Designing a nanobody against a ParE-like toxin

The target is a ParE-like toxin domain from a bacterial type II toxin-antitoxin system. The site combines its N-terminal strand with a helical surface of mixed hydrophobic and charged side chains.

Target: MRLLETAKFQRLRKRLKDRQEHDALKEAVLRILEDPSAGKKLKGEFKDLLSYRFQVRGRARRLIYKRDGDTITLLSFGPRQGVYK

Starting nanobody (VHH, 126 residues): QVQLVESGGGLVQAGGSLRLSCAASGRARHLFRVGWFRQAPGKEREIVGAIYRKGSSAYYADSVRGRVTISRDYAQNTVYLQMNSLKPEDTAVYYCAATDDFSVDYPMGPDSVDYWGQGTQVTVSS

Here is the predicted structure of the unmutated complex.
């Protein structure tokens, strides 16, 4: 599996200061690399995207990604509100 | 922090096999990716292969594909490089490498490596 990130994803990732948030994101990415179909397929204008749910200290987070063959592209993450492009 | 110690290197005849070990200590269970690099005399350090901490997906360089396998033992925080059908051109110092932070480098950029082992010599005689 090849891993890519958008400029938005990189910006969001680099703004994280909390180790628990960093570790949770890293674990979510590892889960998607282990099973690329783990995310829920989105509908409508986002129908080519998947959303993987994870938690940080009991608070819900979403990881938005897409898969093209052996490539996974990371697009966004965060609380459900505002996580889409 | 993480410390990496390689072992299992040595002298082997062409066509033979070796298994290298990389024992990780410290905060090793939080690693993102572990890989193997090698450096032959007079050449640049090159990747041999890499795996993520989770899953079975592995990358292998073209020069070793089909002849090497990376595996791990989670209980001992150890990563292995099984090398078969060894050739004289496989002679090199082999380094274990690991990344702690998330990275999209592909297959595994040496500049993104957070921890290096000290290396173990592999010598393949004709």

Nothing here is measured in a lab: every structure and every outcome is a computer prediction. Numbering is sequential along each chain, not an antibody scheme. Each swap is in the binder, and each mutant is built on and compared with the template, meaning the best design so far.

Mutant 1. According to the prediction, lysine 54 to arginine leaves the binder about as good at holding the target. In CDR2, Lys54 forms a salt bridge with target Glu27 and lies against Leu30. Arginine keeps both and adds a bridge to Glu34, but also meets the positive Arg31, which may cancel the gain. The template stays.

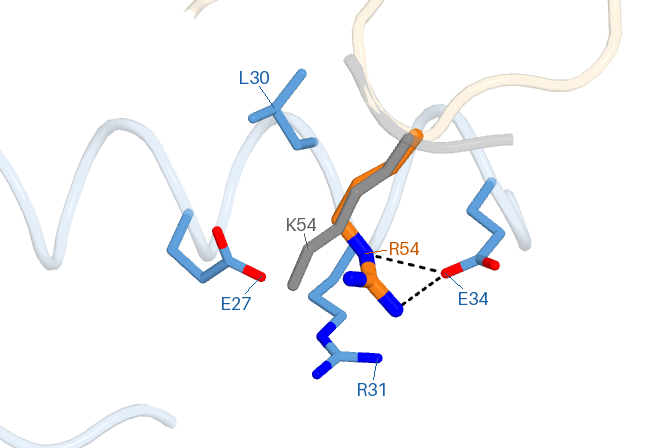
Lysine 54 to arginine beside target Glu27, Leu30, Arg31 and Glu34, with the old side chain gray, the new one orange and target residues blue. The close-ups each come from a single predicted structure, whose polar contacts are dashed; a bond that most other predictions lack is treated as absent in the text.

Mutant 2. Phenylalanine 102 to isoleucine plus serine 112 to glutamate likely disfavors complex formation, and strongly. Both are in CDR3. Phe102 nestles among target Leu3, Phe9, Arg13, Val29 and Leu74, while Ser112 has no lasting contact. The mutant cannot be placed reliably, so neither swap can be singled out, and both are dropped.

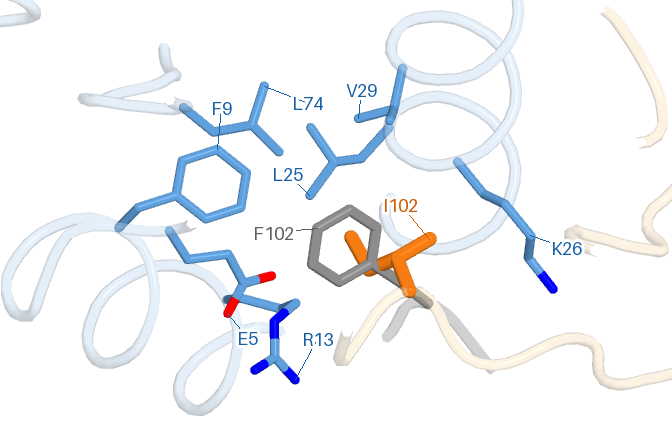
Phenylalanine 102 to isoleucine, with target residues including Phe9, Arg13, Val29 and Leu74.

Mutant 3. Assuming the binder acquires arginine 33 to isoleucine, the complex is predicted to be less stable. Neither side chain at this CDR1 position steadily touches the target. However, binder Asp100 loses its salt bridge to target Lys26, and binder Phe102 loses target Leu3, so Arg33 may help support CDR3. It stays.

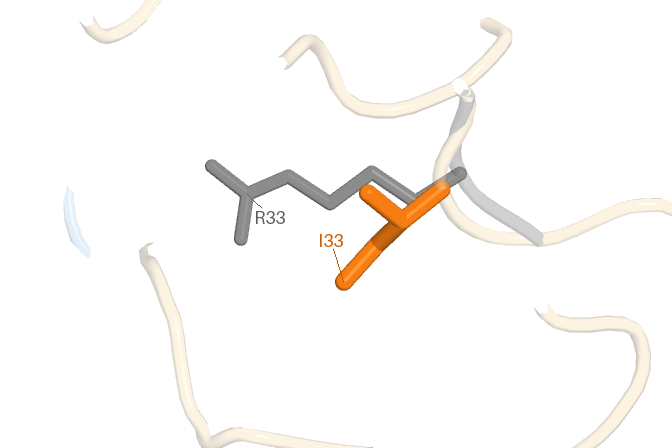
Arginine 33 to isoleucine, with no target residue near enough to draw.

Mutant 4. In the modelling, lysine 54 to serine with tyrosine 106 to phenylalanine appears to compromise binding severely. Serine gives up the bridge to target Glu27 and only grazes Leu30 and Glu34. In CDR3, Phe106 rests against target Arg2 just as tyrosine does. The lost bridge is the likelier cause, though the swaps are not separated. Neither is kept.

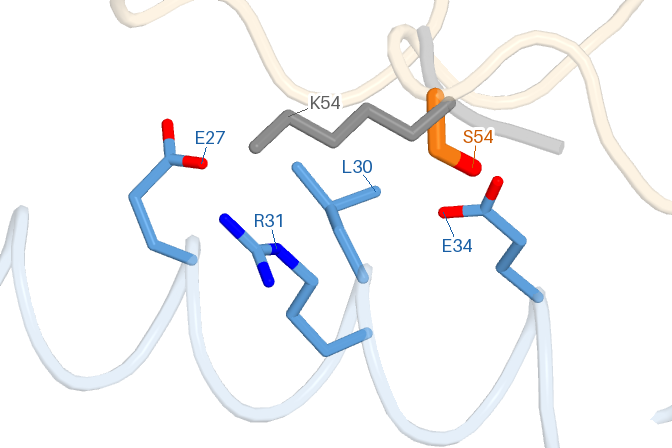
Lysine 54 to serine, with target Glu27, Leu30, Arg31 and Glu34.

Mutant 5. The change is tyrosine 52 to alanine, and the predicted hold on the target is far looser. Tyr52, in CDR2, hydrogen-bonds to the backbone of target Met1 and covers Leu30 and Leu33. A methyl group presumably cannot do either job, and no trustworthy binding mode emerges. The template is unchanged.

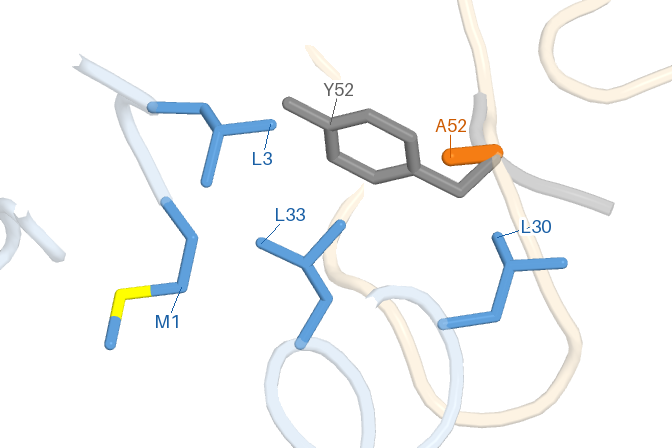
Tyrosine 52 to alanine, overlaid on the template's pose, with target Met1, Leu3, Leu30 and Leu33.

Mutant 6. Lysine 54 to histidine, glycine 55 to aspartate and valine 104 to glycine together make the binder much worse at holding the target, according to the prediction. The complex is too uncertain to read, but each swap carries a risk. Histidine is a poor salt-bridge partner for target Glu27, aspartate puts negative charge near Glu34, and glycine removes the CDR3 side chain lying along target Leu3, Leu4 and Glu5. All are discarded.

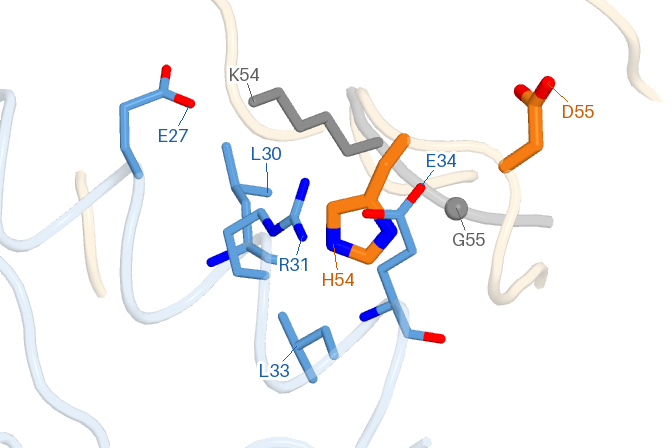
Lysine 54 to histidine and glycine 55 to aspartate, overlaid on the template's pose, near target Glu27, Leu30 and Glu34.

Mutant 7. Phenylalanine 32 to tyrosine with phenylalanine 102 to leucine likely weighs heavily against complex formation. Phe32, in CDR1, sits against target Lys26, Val29 and Leu30, where an added hydroxyl could be hard to bury. Leucine also reshapes the neighboring contact at 102. With no dependable structure, either could be responsible, and neither carries forward.

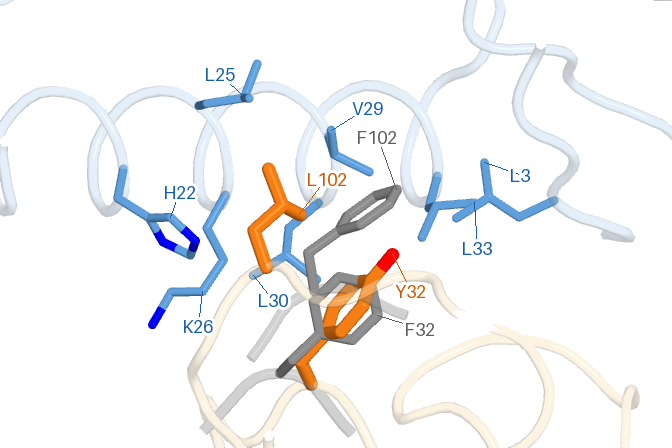
Phenylalanine 32 to tyrosine and phenylalanine 102 to leucine, near target Leu25, Lys26, Val29 and Leu30.

Mutant 8. If the binder acquires tyrosine 52 to proline, the complex is expected to be much less stable. Its arrangement is unresolved. Like alanine, proline lacks the reach and hydrogen-bonding group that tyrosine offers target Met1, Leu30 and Leu33, and it may also distort CDR2. Tyr52 remains.

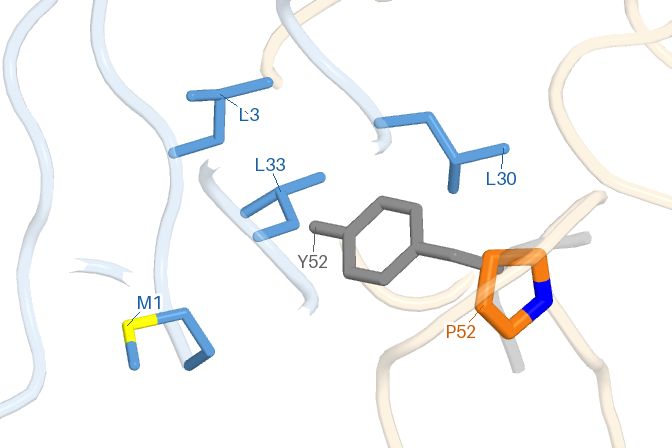
Tyrosine 52 to proline, with target Met1, Leu3, Leu30 and Leu33.

Mutant 9. As computed, phenylalanine 102 to lysine appears to damage binding badly, leaving no convincing placement. A positive charge plausibly clashes with a largely greasy pocket edged by the target's own Arg13. The swap is rejected.

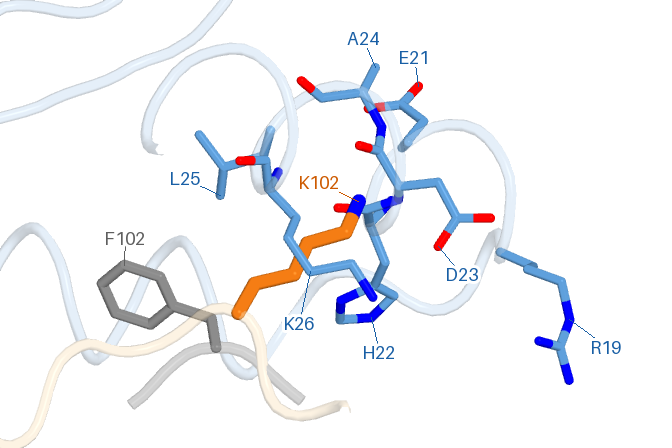
Phenylalanine 102 to lysine, overlaid on the template's pose, with target residues including His22, Asp23, Leu25 and Lys26.

Mutant 10. The change is phenylalanine 32 to histidine, and the modelled hold is much looser. The new contacts are uncertain, but a smaller, more polar ring probably suits target Val29 and Leu30 poorly. Phe32 stays.

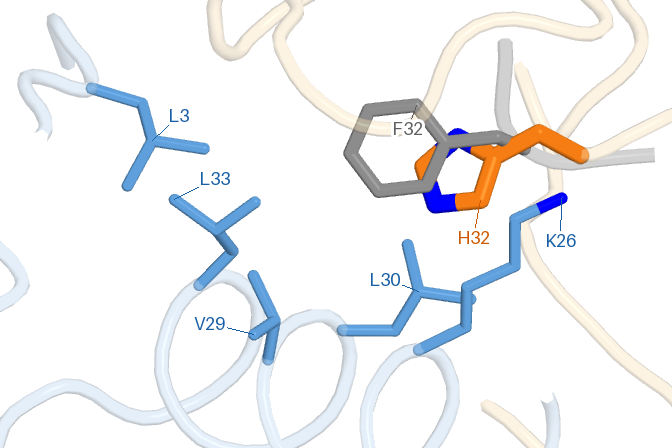
Phenylalanine 32 to histidine, with target Leu3, Lys26, Val29, Leu30 and Leu33.

Mutant 11. According to the prediction, combining valine 34 to isoleucine, tyrosine 52 to tryptophan and lysine 54 to arginine makes the binder better at holding the target. Trp52 retains the hydrogen bond to target Met1 and the contact with Leu33, while trading Leu30 for Leu3. Arg54 again bridges Glu27 and Glu34, and CDR1 position 34 stays off the interface. Since Arg54 alone is about neutral, the larger ring is a plausible contributor, but it is not isolated. This becomes the template.

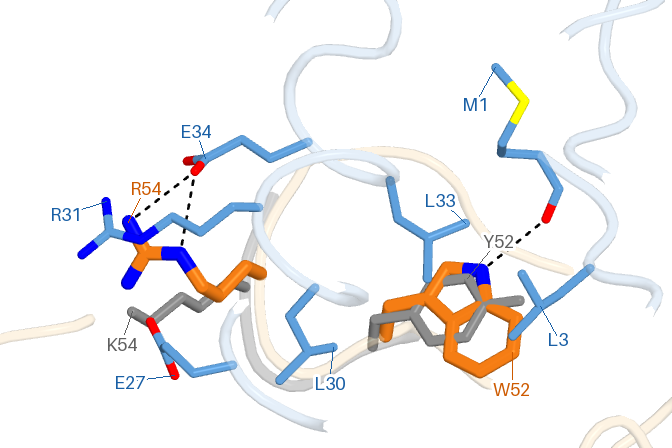
Tyrosine 52 to tryptophan and lysine 54 to arginine, near target Met1, Leu3, Glu27, Leu33 and Glu34.

Mutant 12. Leucine 31 to isoleucine with phenylalanine 102 to isoleucine likely favors complex formation. Position 31, in CDR1, only brushes target Leu30 either way. Ile102 keeps target Arg13 and Lys26, gains Leu25, and lets go of Phe9, Val29 and Leu74. Binder Val104 regains target Leu4, a contact lost in mutant 11. Ile102 also appears in mutant 2, so its effect may depend on the template or the accompanying swap. Both swaps join the template.

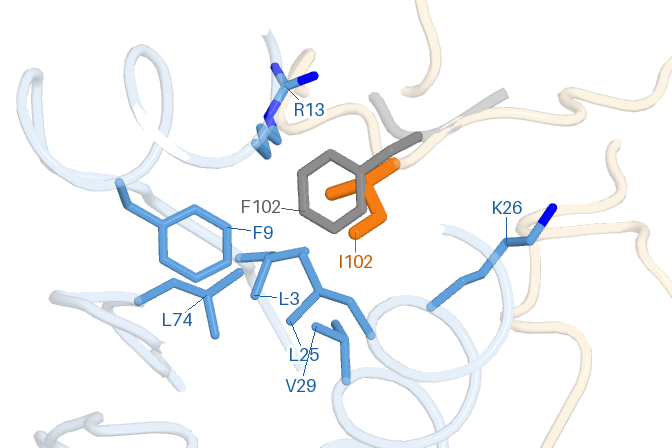
Phenylalanine 102 to isoleucine, with target residues including Phe9, Arg13, Leu25 and Lys26.

Mutant 13. Assuming the binder acquires arginine 53 to tyrosine and arginine 54 to asparagine, the predicted complex is far less stable. Both CDR2 arginines pair with target Glu27 and lean on Leu30, and Arg54 also reaches Glu34. No credible pose results, perhaps because neutral side chains leave these acids unpaired. The arginines stay.

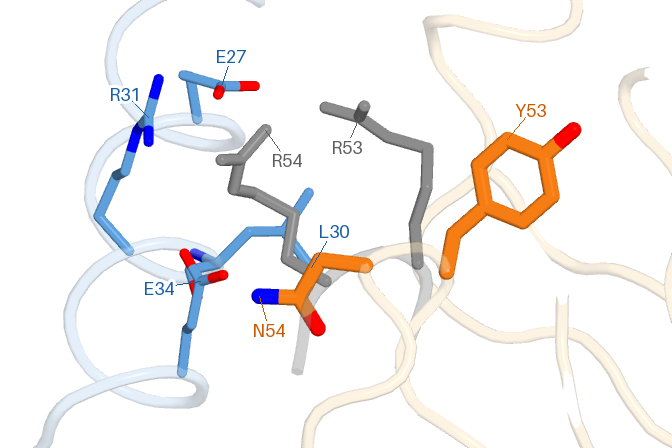
Arginine 53 to tyrosine and arginine 54 to asparagine, overlaid on the template's pose, near target Glu27, Leu30 and Glu34.

Mutant 14. In the calculation, isoleucine 31 to tryptophan, phenylalanine 32 to tyrosine and aspartate 100 to glutamine together appear to undermine binding severely. Asp100, in CDR3, holds target Lys26 through a salt bridge and a backbone hydrogen bond, and glutamine cannot supply the charge. Added bulk at 31 or the hydroxyl at 32 could also matter. The structure is too doubtful to decide, and none is retained.

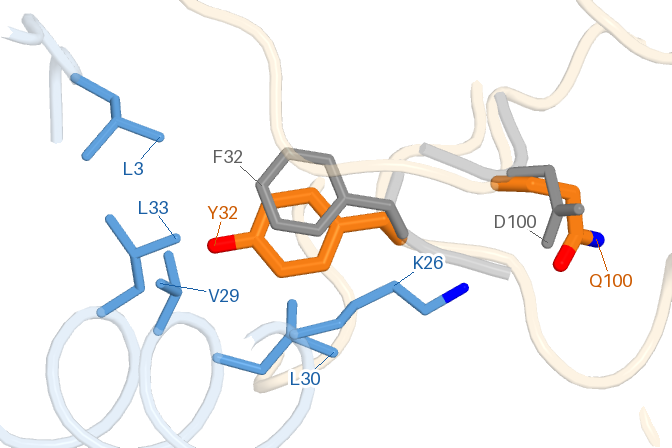
Phenylalanine 32 to tyrosine and aspartate 100 to glutamine, overlaid on the template's pose, near target Lys26, Val29 and Leu30.

Mutant 15. The change is aspartate 101 to arginine, and the predicted hold is tighter. This CDR3 position just skims target His22 before and after, so the contacts do not explain the gain. Arg101 enters the template.

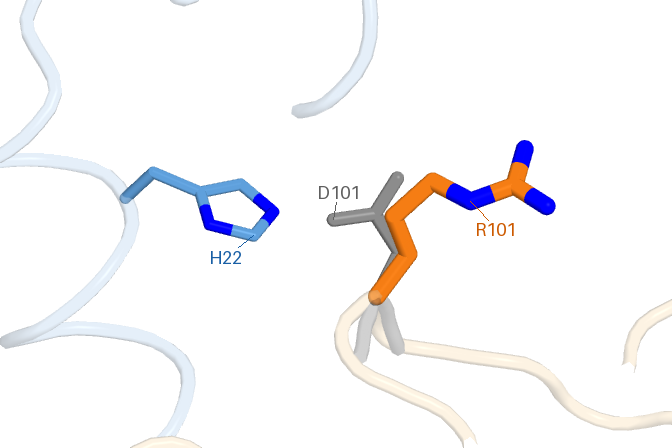
Aspartate 101 to arginine, beside target His22.

Mutant 16. The prediction says tryptophan 52 to proline with valine 104 to aspartate makes the binder far worse at holding the target. Pro52 keeps only target Leu33, losing Leu3 and the hydrogen bond to Met1. Asp104 also loses Leu3 and sets its negative charge beside Glu5. Both swaps plausibly loosen the grip on the strand, and both are dropped.

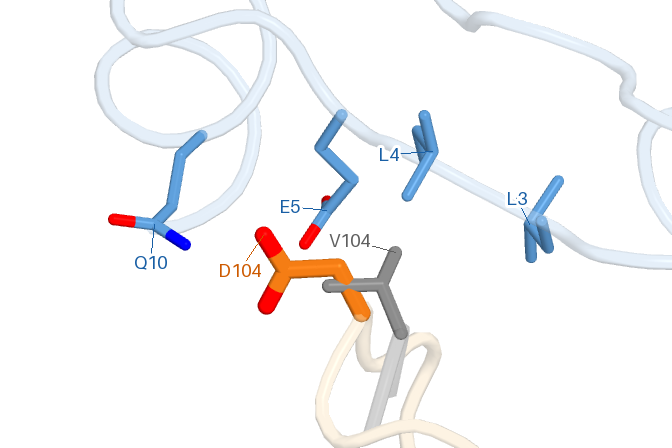
Valine 104 to aspartate, with target Leu3, Leu4, Glu5 and Gln10.

Mutant 17. Serine 57 to aspartate likely leaves complex formation about the same. This CDR2 position keeps its hydrogen bond to the backbone of target Met1 and now also rests against that residue. Binder Trp52 loses its own hydrogen bond there, which may even things out. Ser57 stays.

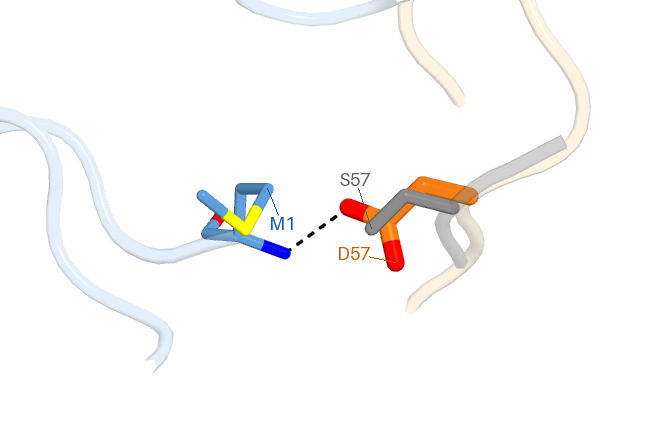
Serine 57 to aspartate, beside target Met1.

Mutant 18. With phenylalanine 32 to histidine and valine 104 to proline, the complex is expected to be much less stable, and its geometry is uncertain. In the template, Phe32 touches target Leu3, Lys26, Val29 and Leu30. Histidine here is already unfavorable alone in mutant 10, so this says little about proline beside the target's strand. Neither swap is kept.

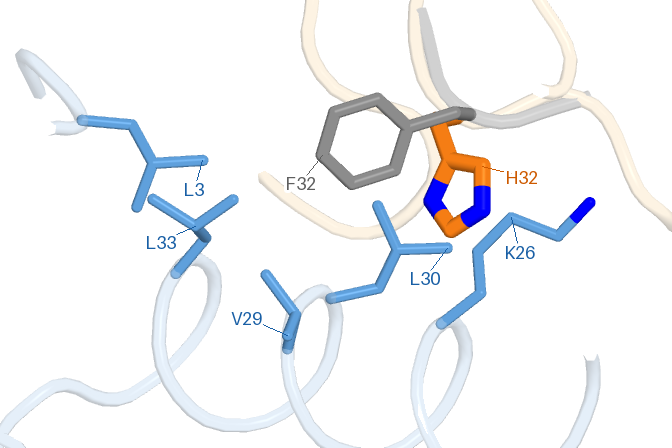
Phenylalanine 32 to histidine, overlaid on the template's pose, with target Leu3, Lys26, Val29, Leu30 and Leu33.

The best design overall is mutant 15, which carries Ile31, Ile34, Trp52, Arg54, Arg101 and Ile102. Its interface is modelled with confidence, and it is predicted to bind far better than the starting nanobody.

Final sequence: QVQLVESGGGLVQAGGSLRLSCAASGRARHIFRIGWFRQAPGKEREIVGAIWRRGSSAYYADSVRGRVTISRDYAQNTVYLQMNSLKPEDTAVYYCAATDRISVDYPMGPDSVDYWGQGTQVTVSS

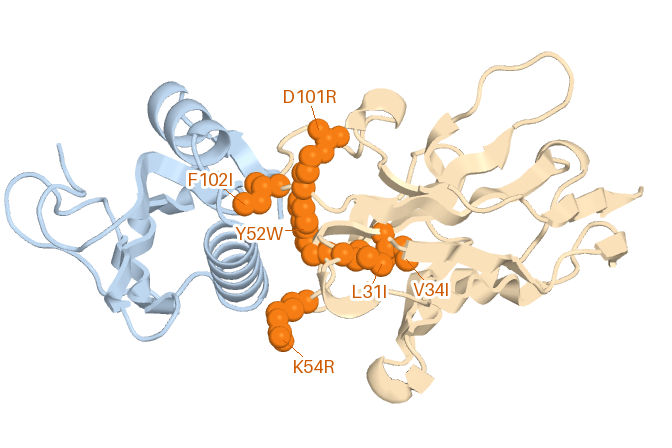
The whole final complex, with the target pale blue, the binder pale orange and side chains that differ from the start as orange spheres.

For this target, the predictions favor a hydrophobic center with matched charges around it. The center wants phenylalanine at binder position 32 against target Leu3, Val29 and Leu30, and a large aromatic at 52 that covers Leu33 and hydrogen-bonds to Met1. Position 102 suits a hydrophobe, with isoleucine favored only in the later context. Binder Val104 and Tyr106 line the target's strand.

Around that center, the favored designs keep long positive side chains at 53 and 54 for target Glu27, and aspartate at 100 for Lys26. Binder Arg27 and His30 engage target Asp23, though neither is varied here. Arg33 and Arg101 are preferred despite little or no direct contact.

The predictions argue against histidine at 32, alanine or proline at 52, and lysine at 102. Less certainly, since these swaps only come in combinations, they discourage tyrosine at 32, removing the charge at 53, 54 or 100, and replacing Val104, particularly with an acid next to target Glu5.